The target is the KH type-2 domain of the GTPase Era from Fusobacterium nucleatum subsp. nucleatum.

Target sequence: TRDEIPHSVAIEIINVERKEGKKDKFDINIYVERDSQKGIIIGKDGKMLKEIGVEARKEIEELLGEKIYLGLWVKVKD

Starting nanobody, numbered sequentially along the chain: EVQLLESGGGLVQAGDSLRLSCAASGRTDSIYTVGWFRQAPGKEREFVAAIVWVLGRTYYADSVKGRFTISRDNAKNTVYLQMNSLKPEDTAIYYCAASKGVFYGGYPSASNFDYWGQGTQVTVSS

Modelled complex:
Amino acid sequence: TRDEIPHSVAIEIINVERKEGKKDKFDINIYVERDSQKGIIIGKDGKMLKEIGVEARKEIEELLGEKIYLGLWVKVKD
Amino acid sequence: EVQLLESGGGLVQAGDSLRLSCAASGRTDSIYTVGWFRQAPGKEREFVAAIVWVLGRTYYADSVKGRFTISRDNAKNTVYLQMNSLKPEDTAIYYCAASKGVFYGGYPSASNFDYWGQGTQVTVSS
């Protein structure tokens, strides 16, 4: 949910691709209010974004009972 | 706004190399991700390669790994796709695409790219 969103962050999950015999692909869009805020979510050398992706992938795979590909996008909210 | 112009396509024989260029112009200071996609006649557009220079990361489709290399020339706002050991299966229109977003993960989806070039044809004969 977006109930306790830090002042300028929103999250959207999109199922992008589903093919028989292949892992499903999901994208997670992380929206910030300003370009300068991207660095906070990305972290040093991308470490925070990677950690977010690893944890999100685990949770989605556990919920679905199958392996997936996960992509993350940090974008400025229009 | 941002405009993208691809160049470097052409007709070559299997085994040859080509280098595609994607020149960006306009307000490029907030572009963080550039990718190449391709579309052969009668097929869906597919991901080829991407570069996210703020992360120092590159991504490649399995079908091109080891043969294609994506790189960036910051001084010229230009991204290159070096295509070696070309195969007839590489025949397609190649599109450059750009995003203000920063991507991390498996491979980027076309729907997340905001700006697209008009494409350059690559034809590889056997």

Every structure and every effect on binding described here was computed, and none has been tested by experiment.

The first variant, Y104W/Y107W, left predicted binding unchanged. Both positions lay in the binder's CDR3. Trp104 kept the tyrosine's backbone hydrogen bond to target Leu72 and its contacts with Leu49 and Lys50, while spreading onto Gly53 and Val54. Trp107 stayed against target Lys25 and reached Tyr69, but lost a hydrogen bond to Glu17. The larger rings fitted without a net benefit, so the starting design remained the template, the best design so far on which each new variant was built.

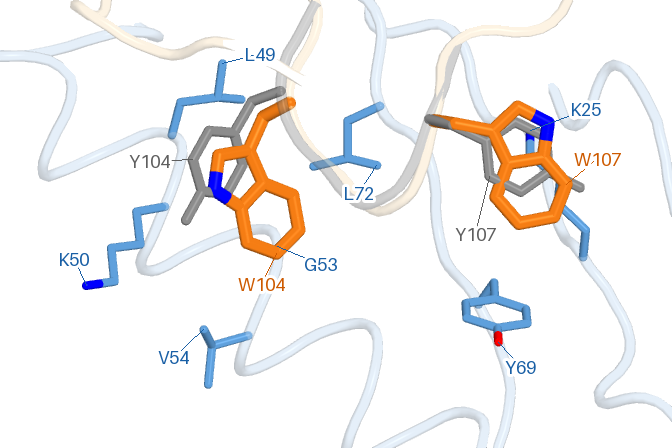
Y104W/Y107W near target Lys25, Leu49, Lys50, Tyr69 and Leu72, with old side chains in gray, new ones in orange and target residues in blue. Throughout, dashed lines are the polar contacts of just the one model drawn; only those that persist from model to model count as bonds in the text.

V34M, in CDR1, was predicted to be harmless but no help. Neither valine nor methionine made a lasting contact with the target, which probably explains the indifference. The template kept its valine.

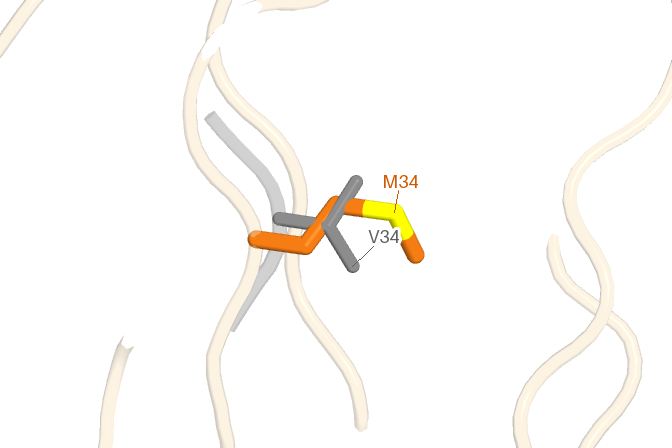
V34M, with no target residue close enough to be drawn.

With N112Q, in CDR3, predicted binding improved. The binder's Asn112 had hydrogen-bonded to target Asp27 and Lys75 while resting against Trp73. Glutamine preserved all of this and added a hydrogen bond to Asn29. It carries the same amide on a side chain one carbon longer, and that reach seems to have suited these polar strand residues. This variant became the template.

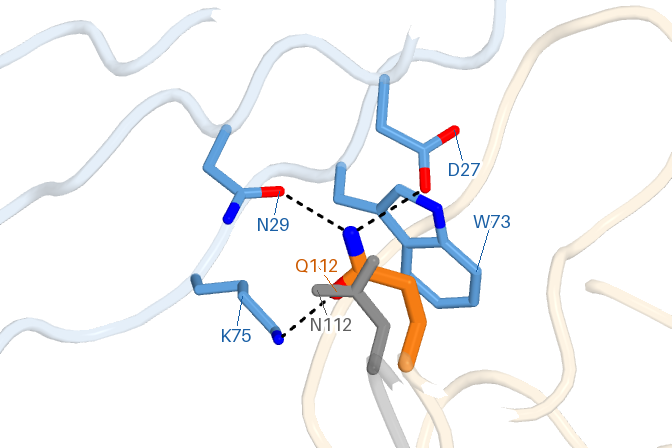
N112Q beside target Asp27, Asn29, Trp73 and Lys75.

S99L, also in CDR3, came out far behind in the prediction. Like the serine, Leu99 touched target Trp73, and it extended to Lys75. Although a few contacts formed elsewhere, CDR1 gave up some of its own: binder Thr33 left Trp73, and Tyr32 no longer lay against target Asp35 and Lys38. Leucine may have unsettled the neighboring loop, and it was not kept.

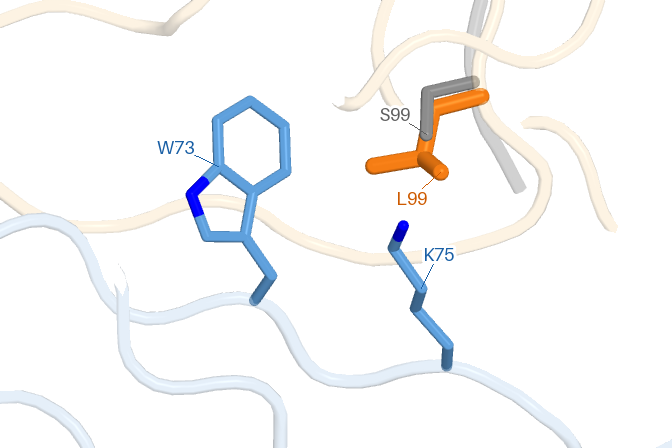
S99L next to target Trp73 and Lys75.

The next variant, Y104F/Q112N, underperformed in silico. Phe104 retained the tyrosine's contacts with target Leu49, Lys50 and Leu72, so removing the hydroxyl changed little that was visible. Returning to Asn112 gave up the hydrogen bond to target Asn29. Since that undid a mutation that had helped on its own, it was the likelier cause, and the template stayed as it was.

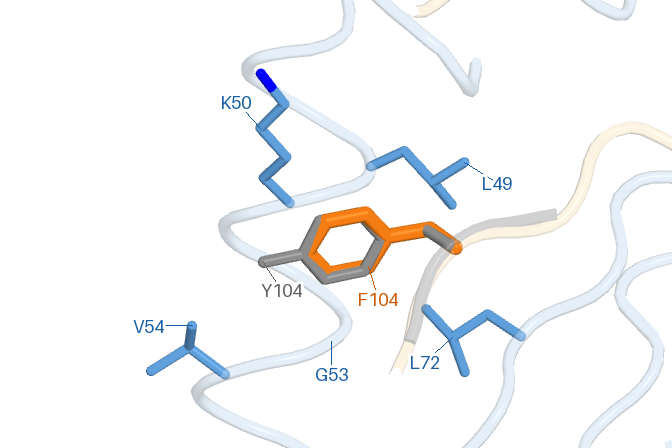
Y104F among target Leu49, Lys50, Gly53, Val54 and Leu72.

For the CDR3 pair F103H/G105Y, predicted binding was reduced. Phe103 had covered target Gly71 and Trp73, whereas the smaller, more polar histidine held only Trp73. Gly105 had just grazed the target, and a tyrosine there met Lys50 and formed a backbone hydrogen bond with Leu72. The whole binder also shifted. Its Tyr32 lost target Asp35 and Lys38, and its framework Glu44 gained a salt bridge to Lys19 but approached the like-charged Glu17. Either mutation could have caused the movement, and neither was retained.

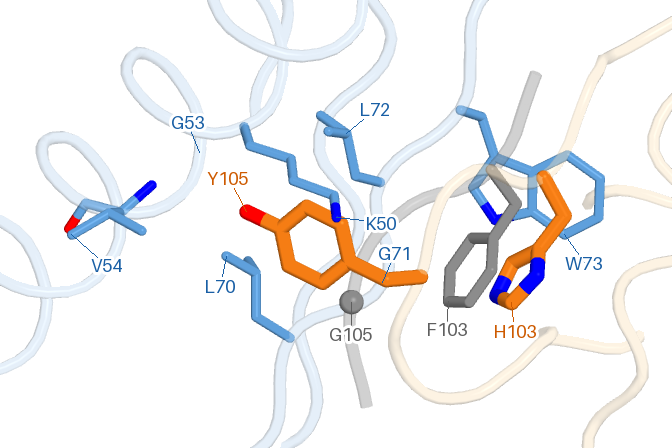
F103H/G105Y with target Lys50, Leu70, Gly71, Leu72 and Trp73.

L55G/F113R was predicted to be very harmful. The binder could no longer be placed reliably on the target, so there were no new contacts to interpret. In the template, Leu55 of CDR2 had only brushed target Ile42, Gly46 and Leu49, while Phe113 of CDR3 had leaned on Trp73. Replacing that aromatic neighbor with a charged arginine could have been costly, as could a more flexible CDR2. The pair was discarded.

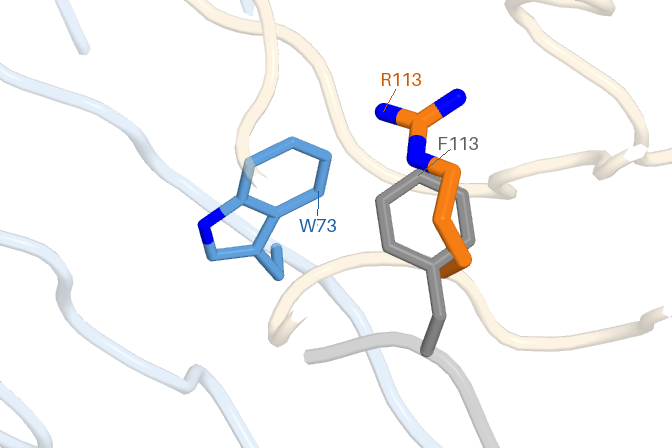
F113R beside target Trp73.

Y32H/S99Y came out level with the template in the prediction. Binder His32 hydrogen-bonded to target Lys38 but lost the tyrosine's hold on Asp35. Tyr99 lay along target Trp73, Val74 and Lys75 and hydrogen-bonded to the Val74 backbone. Elsewhere, binder Asp114 gained a salt bridge to Lys75, while Thr33, Lys100 and Gln112 each lost a contact. Gains and losses may have cancelled, and the template did not change. Since a tyrosine was accommodated here, size alone seems a poor explanation for the earlier result with Leu99.

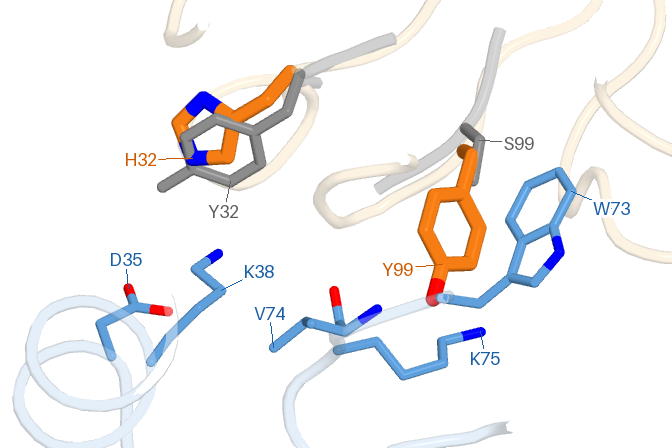
Y32H/S99Y near target Asp35, Lys38, Trp73, Val74 and Lys75.

K100I/G106D, both in CDR3, outperformed the template in silico. Position 100 bonded to target Lys38 through its backbone, and isoleucine did so just as lysine had. Gly106 had offered only a backbone hydrogen bond to target Leu70. Aspartate kept it, made a further bond to that backbone, settled against Tyr69 and formed a salt bridge with Arg57 on a target helix. The binder's Tyr107 also came to rest on Tyr69. A short acidic side chain thus appeared well matched to this spot, and both mutations entered the template.

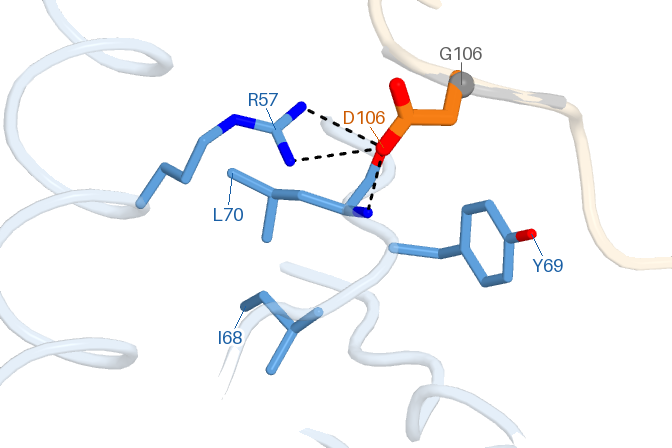
G106D with target Arg57, Ile68, Tyr69 and Leu70.

The reversion D106G, which left Ile100 in place, was predicted to be harmful. Without the aspartate, the salt bridge to target Arg57 and the contact with Tyr69 vanished, and the glycine made only glancing contact with Leu70. This single change showed that Asp106 contributed in its own right, and it stayed in the template.

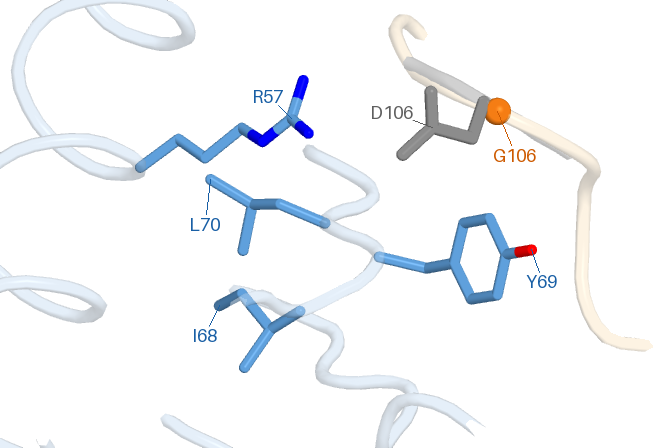
D106G near target Arg57, Ile68, Tyr69 and Leu70.

Y32Q/S109T came out ahead in the prediction. In CDR3, Thr109 maintained the serine's hydrogen bonds to target Lys25 and Asp27, and its extra methyl group offered a plausible source for a new contact with Val16. In CDR1, Gln32 dropped the tyrosine's hydrogen bond to target Asp35 and scarcely reached Lys38, which also lost its bond to the backbone of binder Ile100. Those contacts were apparently dispensable. The gain could not be assigned to either mutation alone, and both were carried forward.

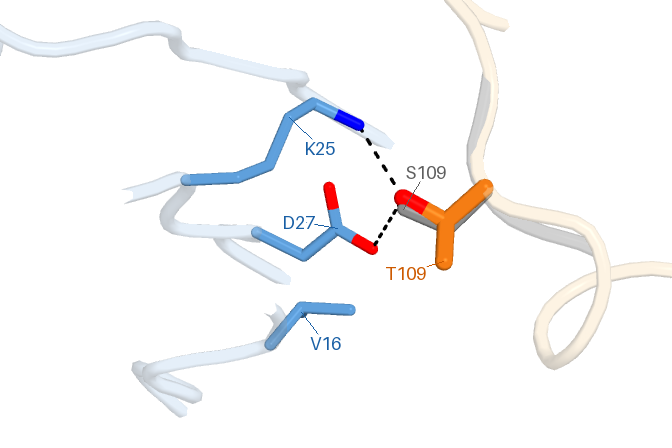
S109T beside target Val16, Lys25 and Asp27.

Predicted binding was sharply reduced by T109W/Q112M. Trp109 lay against target Val16 and Lys25, and Met112 against Ile14, Asp27 and Trp73, so both still touched the target. But the hydrogen bonds from these positions to Lys25, Asp27, Asn29 and Lys75 were all gone. Covering charged and polar groups without giving them partners is usually costly, which may be what happened here. The template was left alone.

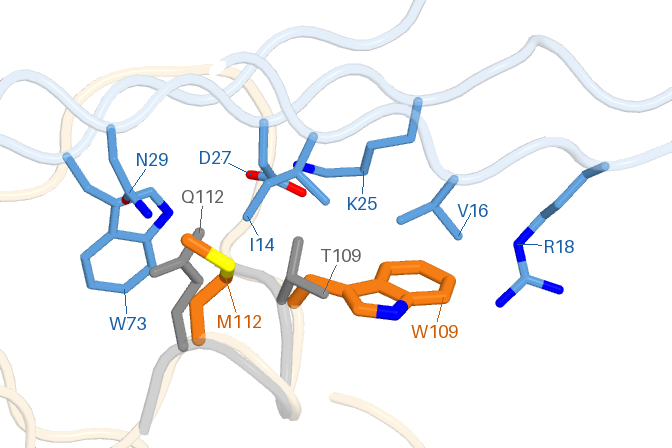
T109W/Q112M among target Ile14, Val16, Lys25, Asp27, Asn29 and Trp73.

L55F/Q112K fell behind in the prediction. Phe55 made firmer contact with target Ile42 and Gly46 than leucine had. Lys112 still reached target Asn29 and Trp73, but lost the hydrogen bonds to Asp27 and Lys75 and put its positive charge close to that of Lys75. Repulsion was a plausible cause, although the phenylalanine was never tried separately. Neither mutation was adopted.

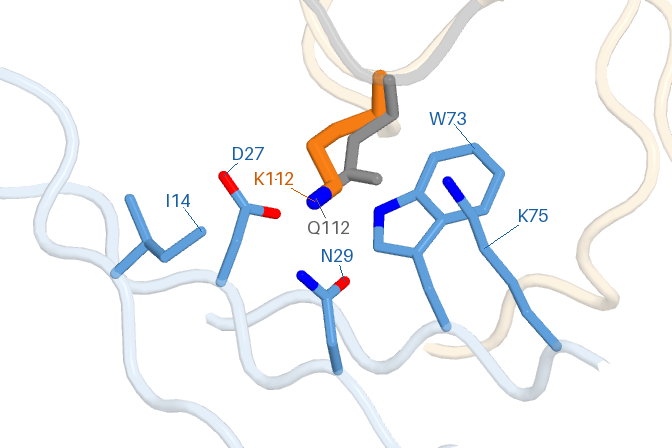
Q112K near target Asp27, Asn29, Trp73 and Lys75.

On its own, Q112W underperformed badly in silico. The indole spread over target Ile14, Asp27, Asn29 and Trp73, but the glutamine's side-chain hydrogen bonds disappeared, leaving just a backbone bond to Lys75. Binder Thr109 also lost touch with target Val16. Broader contact evidently could not replace a well-placed amide, and Gln112 remained.

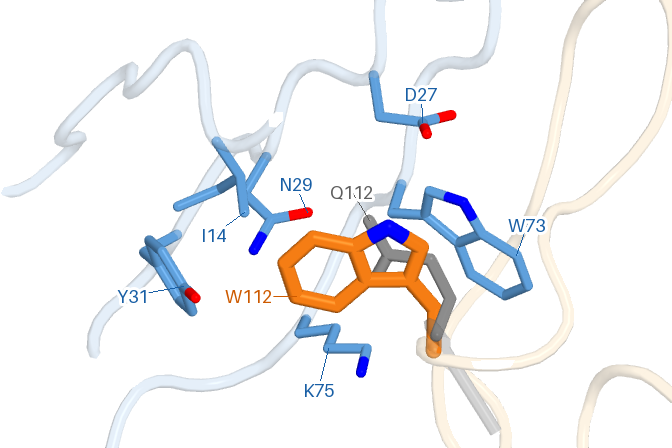
Q112W with target Ile14, Asp27, Asn29, Trp73 and Lys75.

T109E made no real difference to predicted binding. Glutamate stayed in contact with target Val16 and exchanged the threonine's hydrogen bonds to Lys25 and Asp27 for a salt bridge with Lys25. This looked like an even trade between polar interactions, and the template kept Thr109.

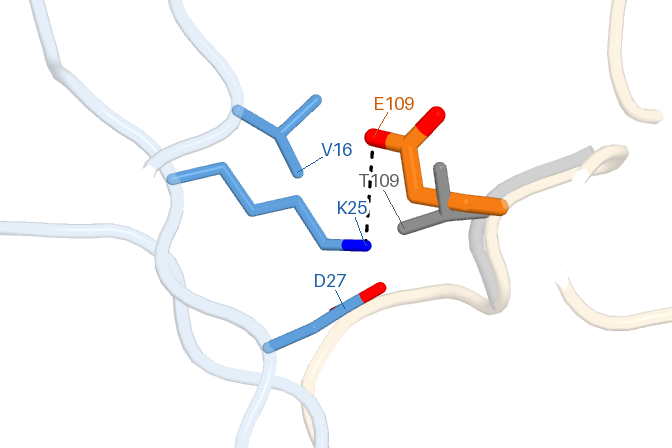
T109E beside target Val16, Lys25 and Asp27.

The double reversion Q32Y/D106G was predicted to be strongly harmful. Binder Tyr32 recovered its contacts with target Asp35 and Lys38, and the Ile100 backbone bonded to Lys38 again. Gly106 kept the backbone hydrogen bond to target Leu70 but lost Arg57 and Tyr69. The restored contacts did not compensate. The drop exceeded that for D106G alone, hinting that Gln32 was useful, though the templates differed and the contacts do not show why it would be. Both reversions were rejected.

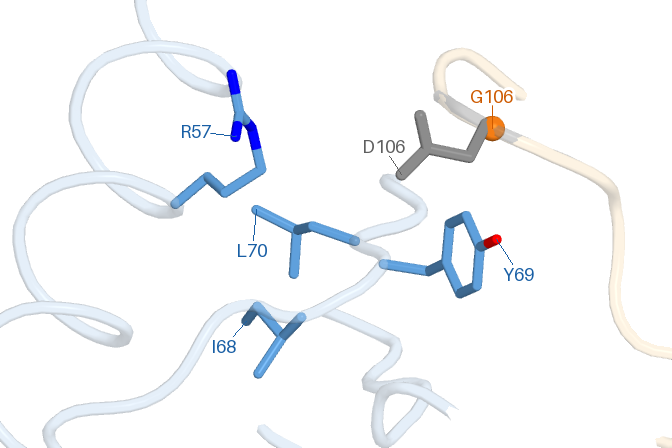
D106G alongside target Arg57, Ile68, Tyr69 and Leu70.

The best design overall therefore carried Y32Q/K100I/G106D/S109T/N112Q. It came out far ahead of the starting nanobody in the prediction, with a confidently modeled interface.

Final sequence: EVQLLESGGGLVQAGDSLRLSCAASGRTDSIQTVGWFRQAPGKEREFVAAIVWVLGRTYYADSVKGRFTISRDNAKNTVYLQMNSLKPEDTAIYYCAASIGVFYGDYPTASQFDYWGQGTQVTVSS

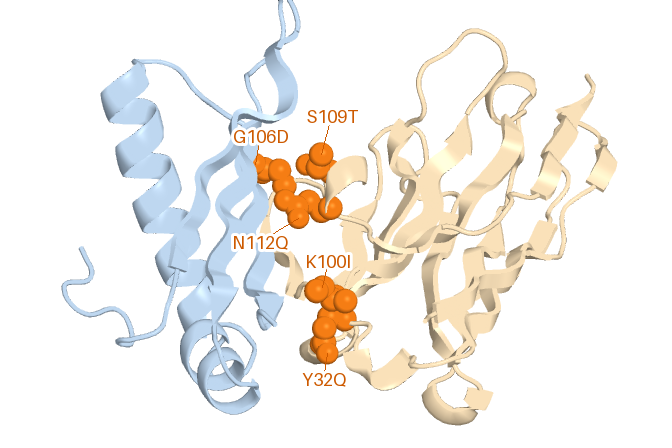
The whole final complex, with the target in pale blue, the binder in pale orange and the side chains that differ from the start as orange spheres.

For this target, the predictions favored a CDR3 that paired its backbone with an exposed strand, with binder Val102, Tyr104 and Asp106 bonding to target Val74, Leu72 and Leu70. Binder Thr33, Ser99, Phe103, Pro108 and Phe113 gathered around target Trp73, while the aromatic rings at 104 and 107 covered Leu49 and Lys50, and Lys25 and Tyr69, respectively. The clearest preferences were polar: an aspartate at 106 facing target Arg57, and a glutamine at 112 spanning Asp27, Asn29 and Lys75. Position 109 did well with threonine or glutamate, each able to touch target Val16 and bond to Lys25.

The predictions argued against leucine at 99, a return to glycine at 106, and trading the hydrogen bonds at 112 for hydrophobic bulk. With less certainty, because the mutations came in pairs, they also discouraged tryptophan at 109, a positive charge beside target Lys75, and replacing the phenylalanines around Trp73 with polar or charged residues.